The target was ribosome-binding factor A from Carboxydothermus hydrogenoformans.

Target sequence: MRVLASHKHERTAQAIKEAVAAIISREVKDPRLGFVSVTKVDLARDLSQAKIYISVYGSEEDKKNSFIALNSAKGFIKGELASRVRLRIMPELYFVEDPSIEYGARIMEILEGLKKEAGENESES

Starting nanobody (numbered sequentially, not by an antibody scheme): QVQLVESGGGVVQTGDSLMLSCTVSGHTFGIRVYGWFRQTPRKQREFVAAINRGSPSTIYGNSVKGRFTVSRDNAKNMVYLRMNSLKPEDTAVYFCAVSEDLSLGLFLPEEYDYWGQGTQVTVSS

The two are predicted to dock like this:
Amino acid sequence: MRVLASHKHERTAQAIKEAVAAIISREVKDPRLGFVSVTKVDLARDLSQAKIYISVYGSEEDKKNSFIALNSAKGFIKGELASRVRLRIMPELYFVEDPSIEYGARIMEILEGLKKEAGENESES
Amino acid sequence: QVQLVESGGGVVQTGDSLMLSCTVSGHTFGIRVYGWFRQTPRKQREFVAAINRGSPSTIYGNSVKGRFTVSRDNAKNMVYLRMNSLKPEDTAVYFCAVSEDLSLGLFLPEEYDYWGQGTQVTVSS
């Protein structure tokens, strides 16, 4: 089974996602940047642009400030991305809100699940 | 290359307040997150709180939300945990930890790069 053109596109989008996530989490040091996660990357087929979907933990103000920080850091992020992912064309980056507040809520669900499992295991022991 | 030392633990009564401190030294430039965890002898380390080093953003575990406050003094490389309305179930060894990464998995101990030795907090009935 040979690799389809859409498979290469998906691998490129995933590589961009992983690199941008690492750059944001380790290298963007703007005081307006809160707790954020890159949830998805939609990469144009011609590589002209990439939509970087961001989930922000916390309030509306945390979200607002985090996007200001990300947009202010766009040039830095593009420069770092170029050194980490081999791309023929560097896409224009657009930071967009993930409509899913569920990622923040899902994190709280995971925390509740871990706490419940620990309590249930202890009472069953 | 980073050392953490907790202090401020002790024996207190139910309803009391206590403030823990963590002094962070060594190569601190890359630190992005300070976290607090606690552990009893037969349980995994439980997430208590985290604070972003570069912004005011915080996260709390559900069992301590509203009672505990995490804060920091970046100039002194110190992080604090103010514990109010203490209960016997808060009895544990409390650890501070640091991460160089803003990952949303920061509720998990394995996401933290350096750890203190822990300080005992005992809450009597």

All structures and binding changes here are computational predictions, not observations.

## Design 1: Val33Leu and Leu102Val

Predicted binding went down with Val33Leu in CDR1 and Leu102Val in CDR3. Binder position 33 still touched target Phe35. Val102 kept the backbone hydrogen bond to target Ser25 but lost leucine's packing against it, perhaps through shorter reach. Either edit could have been responsible, and the starting design remained the parent.

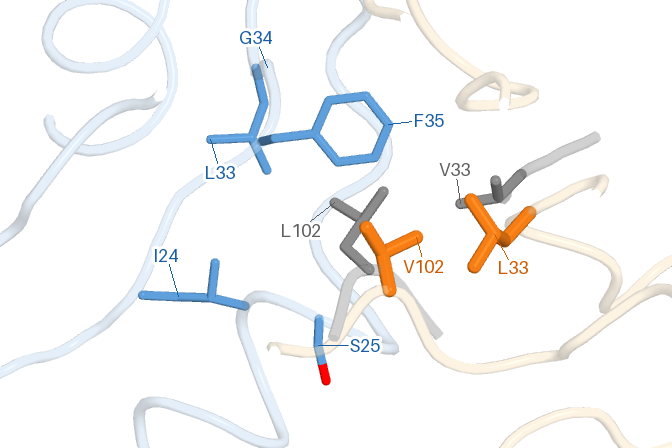
Val33Leu and Leu102Val near target Ser25 and Phe35, with old side chains gray, new ones orange and target residues blue. The close-ups each come from a single predicted structure, whose polar contacts are dashed; the description keeps to bonds found in a majority of the models.

## Design 2: Leu102Ile

With Leu102Ile alone, modelled affinity roughly matched the parent's. Isoleucine preserved both the hydrogen bond and the packing with target Ser25, while trading target Phe35 for Leu33. A hydrophobic side chain of the same size seemed an even exchange, and the parent was kept.

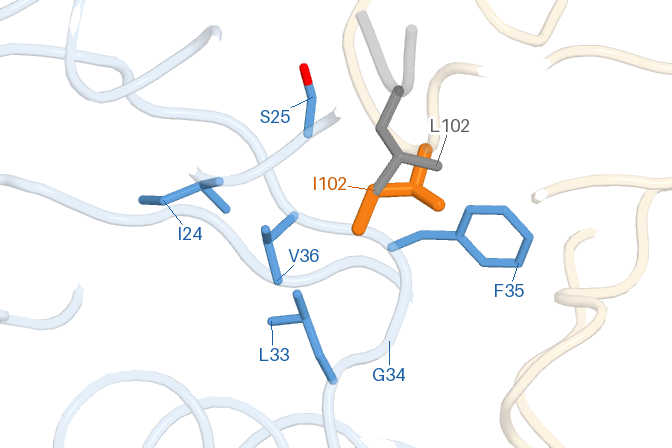
Leu102Ile beside target Ser25, Leu33 and Phe35.

## Design 3: Asp101Glu

Asp101Glu in CDR3 was predicted to bind better. Aspartate had hydrogen-bonded to target Ser25 and rested against Arg26. Glutamate gave up that hydrogen bond but formed a salt bridge with Arg26, probably thanks to its extra methylene. Binder Ser55 also gained packing on target Pro31, and binder Leu104 on target Phe35 and Val36. This became the parent.

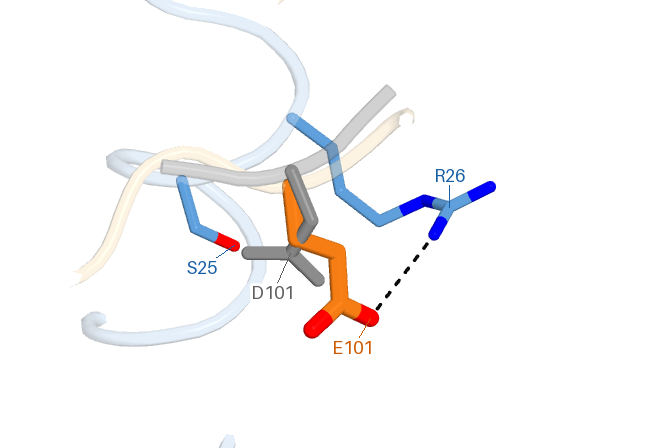
Asp101Glu beside target Ser25 and Arg26.

## Design 4: Gly54Arg and Leu102Arg

Gly54Arg in CDR2, paired with Leu102Arg, brought a steep decline in predicted binding, and no reliable pose emerged. Binder Gly54 had only grazed target Pro31, whereas Leu102 had lain against target Ser25, Leu33 and Phe35. A long, charged side chain plausibly suited that largely nonpolar patch poorly, though Arg54 may have contributed. Both edits were dropped.

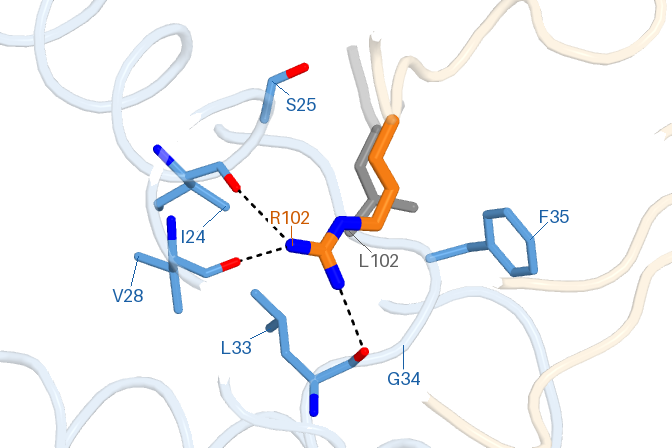
Leu102Arg with target Ser25, Leu33 and Phe35.

## Design 5: Ser55Ala and Ser57Asp

The CDR2 edits Ser55Ala and Ser57Asp were a large predicted loss, leaving the complex without a dependable model. In the parent, binder Ser55 hydrogen-bonded to the backbone of target Leu33, and binder Ser57 touched target Phe35. Alanine lacks the hydroxyl for that bond, and aspartate may have been repelled by nearby target Asp62. Neither was kept.

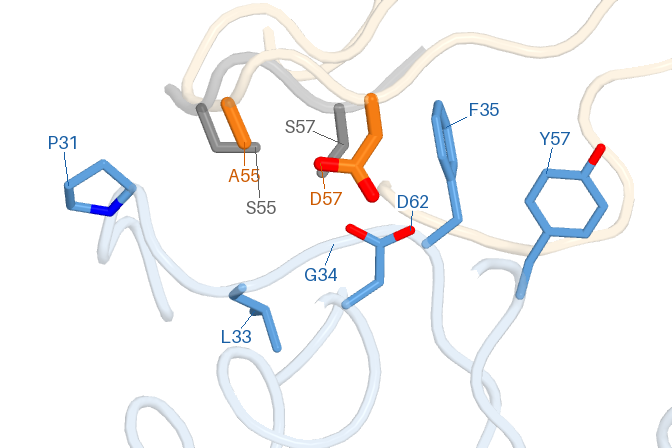
Ser55Ala and Ser57Asp with target Pro31, Leu33, Phe35 and Asp62.

## Design 6: Glu100Leu and Leu104Gly

Introducing Glu100Leu and Leu104Gly into CDR3 impaired computed binding. Binder position 100 was peripheral with either residue. Leu104, however, had packed against target Phe35, Val36, Ser37, Ser55, Tyr57 and Tyr103. Glycine lost all of this, its backbone hydrogen bond moved from target Ser37 to Tyr57, and the pose shifted. The missing side chain was the likelier cause, and the parent stood.

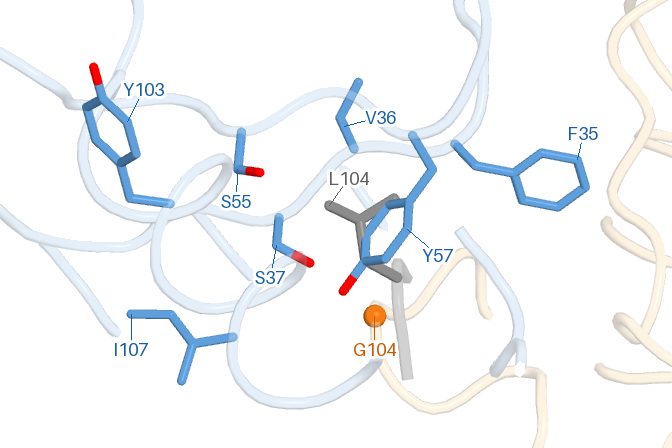
Leu104Gly over target Phe35, Val36, Ser37 and Tyr57.

## Design 7: Ile51Phe and Asn52Arg

For Ile51Phe and Asn52Arg in CDR2, predicted binding fell sharply, and the binder could not be placed with confidence. Binder Ile51 had hardly met the target, but Asn52 had hydrogen-bonded to the backbone of target Leu33 and leaned on Phe35. Arginine may have been too long for this close fit, or phenylalanine may have distorted the loop. The pair was discarded.

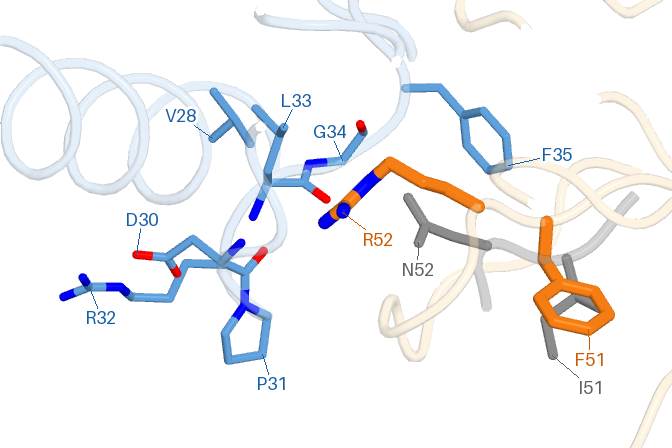
Ile51Phe and Asn52Arg near target Leu33 and Phe35, with the variant laid onto the earlier design's pose.

## Design 8: Ile51Leu and Leu102Glu

With Ile51Leu and Leu102Glu, modelled affinity dropped far below the parent's, again without a trustworthy pose. The edit at binder position 51 was conservative, so suspicion fell mainly on placing a carboxylate against target Leu33 and Phe35, where shedding its water would be costly. The parent was retained.

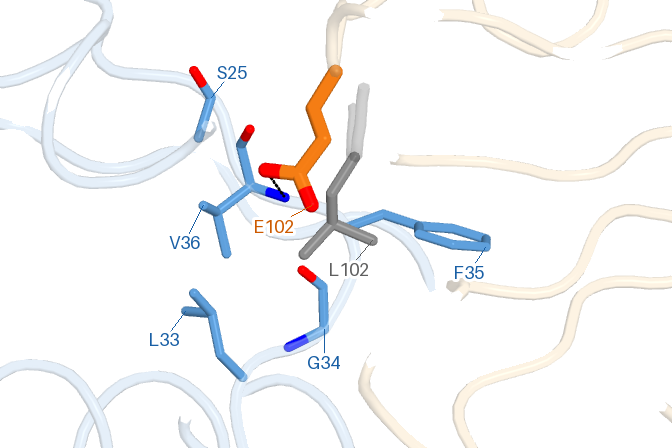
Leu102Glu with target Ser25, Leu33 and Phe35.

## Design 9: Ile59Phe and Leu104Tyr

Ile59Phe in CDR2 with Leu104Tyr was predicted to bind worse. Binder Ile59 had bridged target Phe35 and Tyr57, but phenylalanine reached only Tyr57. Tyr104 packed on just target Ser37 and Tyr103 and lost the backbone hydrogen bond to Ser37. Binder Arg32 and Ser55 also lost hydrogen bonds to the target backbone, suggesting that the larger rings unseated neighbouring loops. Neither edit was carried forward.

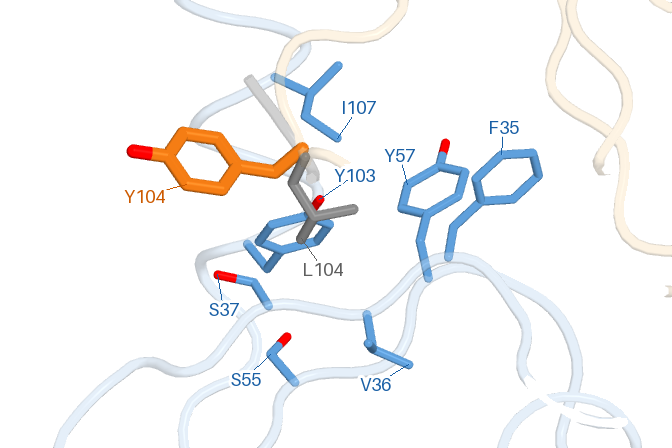
Leu104Tyr near target Ser37, Tyr57 and Tyr103.

## Design 10: Thr58Ala and Glu101Leu

Thr58Ala in CDR2 and Glu101Leu led to a decline in computed binding. Binder position 58 stayed marginal to the interface. Leu101 still lay against target Arg26 but could not form the salt bridge, which probably accounted for the decline. The parent was unchanged.

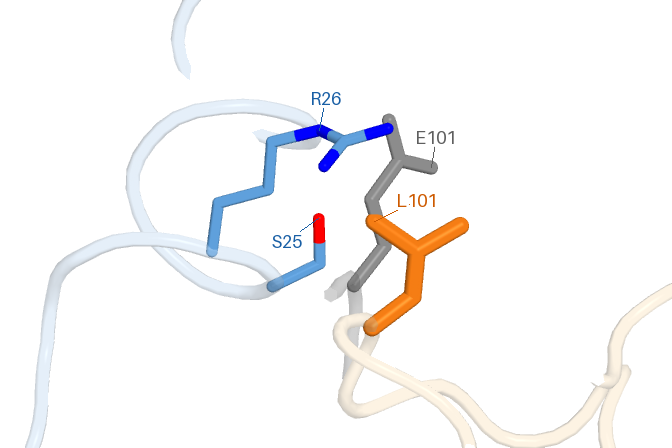
Glu101Leu beside target Ser25 and Arg26.

## Design 11: Leu102Met

Leu102Met was a loss for predicted binding and was dropped. Methionine kept the backbone hydrogen bond to target Ser25 and the packing on Ser25, Leu33 and Phe35, so the contacts did not explain the result. Its flexible, unbranched chain may have been costlier to hold in place.

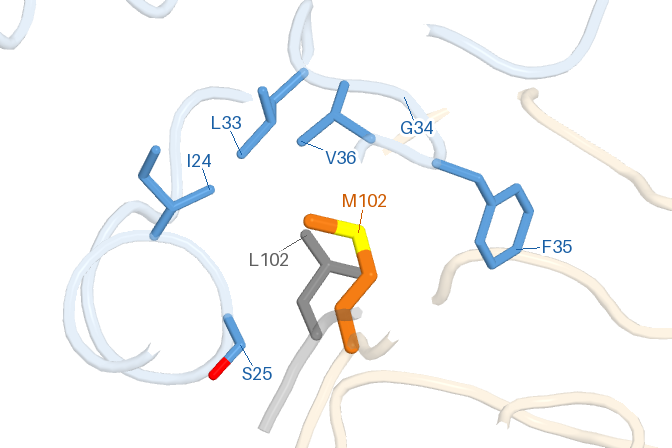
Leu102Met beside target Ser25, Leu33 and Phe35.

## Design 12: Leu108Phe

Introducing Leu108Phe into CDR3 left modelled binding about the same. Leucine had made no consistent contact, whereas phenylalanine reached the helical target residues Ile107 and Leu111, and binder Phe107 picked up target Tyr57. The added packing brought no clear benefit, so the parent was kept.

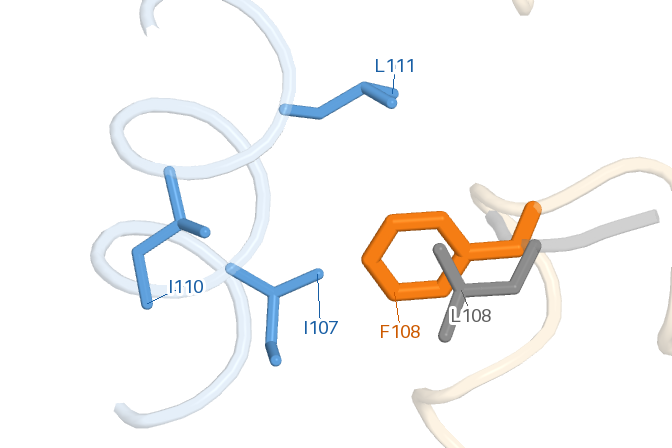
Leu108Phe near target Ile107, Ile110 and Leu111.

## Design 13: Phe29Ser and Gly54Asn

Predicted binding went up with Phe29Ser in CDR1 and Gly54Asn. Binder position 29 only brushed target Lys29, before and after. Asn54 settled against that lysine, where glycine had merely skimmed target Pro31, while binder Leu104 lost touch with target Tyr103. A modest polar side chain plausibly suited this charged loop, although the two edits were never separated. Both entered the new parent.

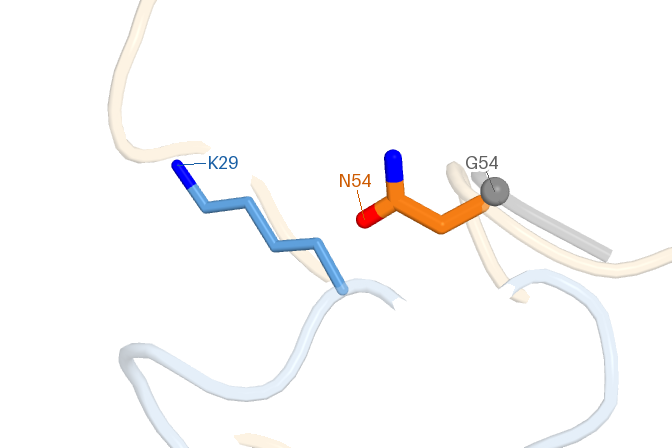
Gly54Asn beside target Lys29.

## Design 14: Ile59Phe and Leu102Thr

With Ile59Phe and Leu102Thr, computed affinity was much lower than the parent's. Binder Phe59 again missed target Phe35. The smaller, more polar Thr102 held target Ser25 but let go of Leu33 and Phe35, and binder Asn52 lost its hydrogen bond to the Leu33 backbone. A salt bridge gained between binder Glu100 and target Arg26 apparently could not compensate. The pair was dropped.

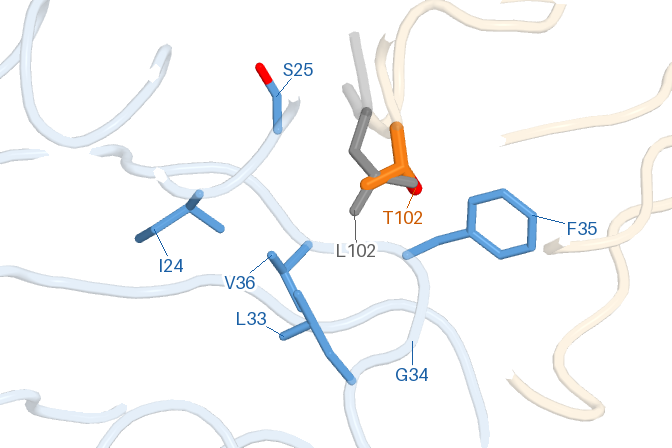
Leu102Thr beside target Ser25, Leu33 and Phe35.

## Design 15: Leu104Thr and Phe107Met

Leu104Thr and Phe107Met in CDR3 were predicted to bind better. Thr104 kept the backbone hydrogen bond to target Ser37, added another through its side chain, and exchanged packing on target Phe35 for Val56. Binder Phe107 had lacked stable contacts in the parent, but methionine fitted against target Tyr57, Gly104, Ile107, Met108 and Leu111, probably helped by its flexibility. Framework Glu46 also gained a salt bridge with target Lys115. Either edit or both could have helped, and together they formed the new parent.

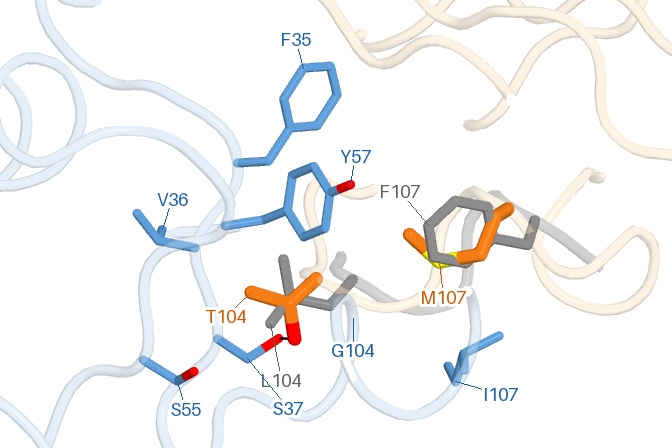
Leu104Thr and Phe107Met with target Ser37, Tyr57, Gly104 and Ile107.

## Design 16: Arg32Ala and Leu102Gly

Arg32Ala in CDR1 with Leu102Gly caused a large decline in predicted binding and gave no credible pose. Binder Arg32 had hydrogen-bonded to the backbone of target Ser25, Arg26 and Val28, at the end of a helix, while Leu102 had packed on target Ser25 and Leu33. Removing both side chains probably left this region unanchored. Neither edit was kept.

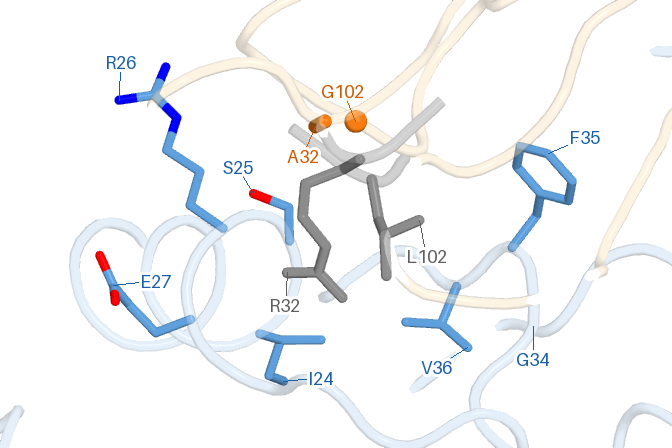
Arg32Ala and Leu102Gly with target Ser25, Arg26 and Phe35.

## Design 17: Ser103Ile

Ser103Ile in CDR3 was a loss for modelled binding. Like serine, isoleucine made only glancing contact with the target. Binder Leu102 regained target Phe35, but Thr104 lost target Ser55 and Val56, and the Glu46 salt bridge to target Lys115 disappeared. The added bulk may have nudged the loop out of position, and the parent was retained.

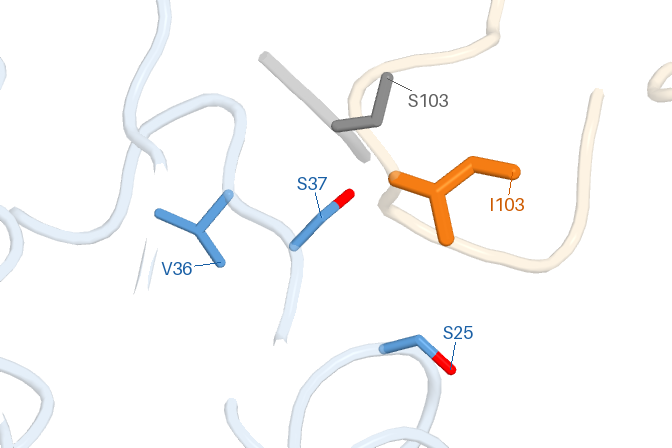
Ser103Ile near target Ser25, Val36 and Ser37.

## What the target wanted

Design 15 was the best overall and was predicted to bind far better than the start, with a confidently modelled interface. It carried Phe29Ser, Gly54Asn, Asp101Glu, Leu104Thr and Phe107Met.

Final sequence: QVQLVESGGGVVQTGDSLMLSCTVSGHTSGIRVYGWFRQTPRKQREFVAAINRNSPSTIYGNSVKGRFTVSRDNAKNMVYLRMNSLKPEDTAVYFCAVSEELSTGLMLPEEYDYWGQGTQVTVSS

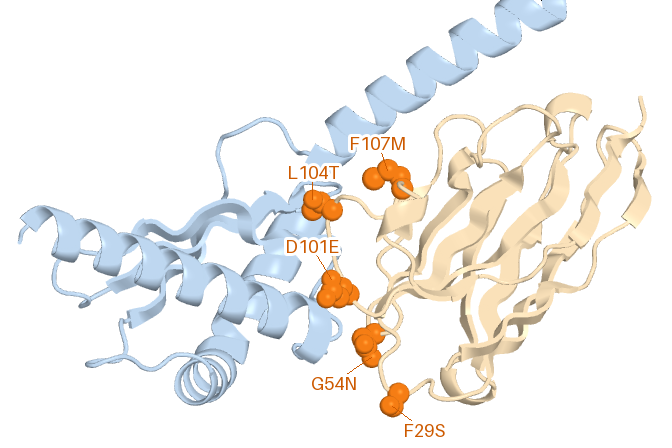
The final complex, with the target pale blue, the binder pale orange and side chains that differ from the start as orange spheres.

The predictions favored keeping binder Arg32, Asn52 and Ser55 as hydrogen-bond partners for the target's backbone between Ser25 and Gly34, with binder Val33, Ser57, Ile59 and Leu106 gathered around target Phe35. In CDR3, they favored glutamate at 101 to reach target Arg26, leucine or isoleucine at 102, and the small serine at 103. Thr104 on the target's strands and Met107 against its helix were favored as a pair, as were binder Ser29 and Asn54 near target Lys29.

They disfavored methionine at binder position 102 and isoleucine at 103. Designs with charged, polar or smaller residues at 102, phenylalanine at 59, or glycine or tyrosine at 104 also fared worse, though each carried a second edit. Extra hydrophobic contact alone, as with Leu108Phe, did not ensure a predicted gain.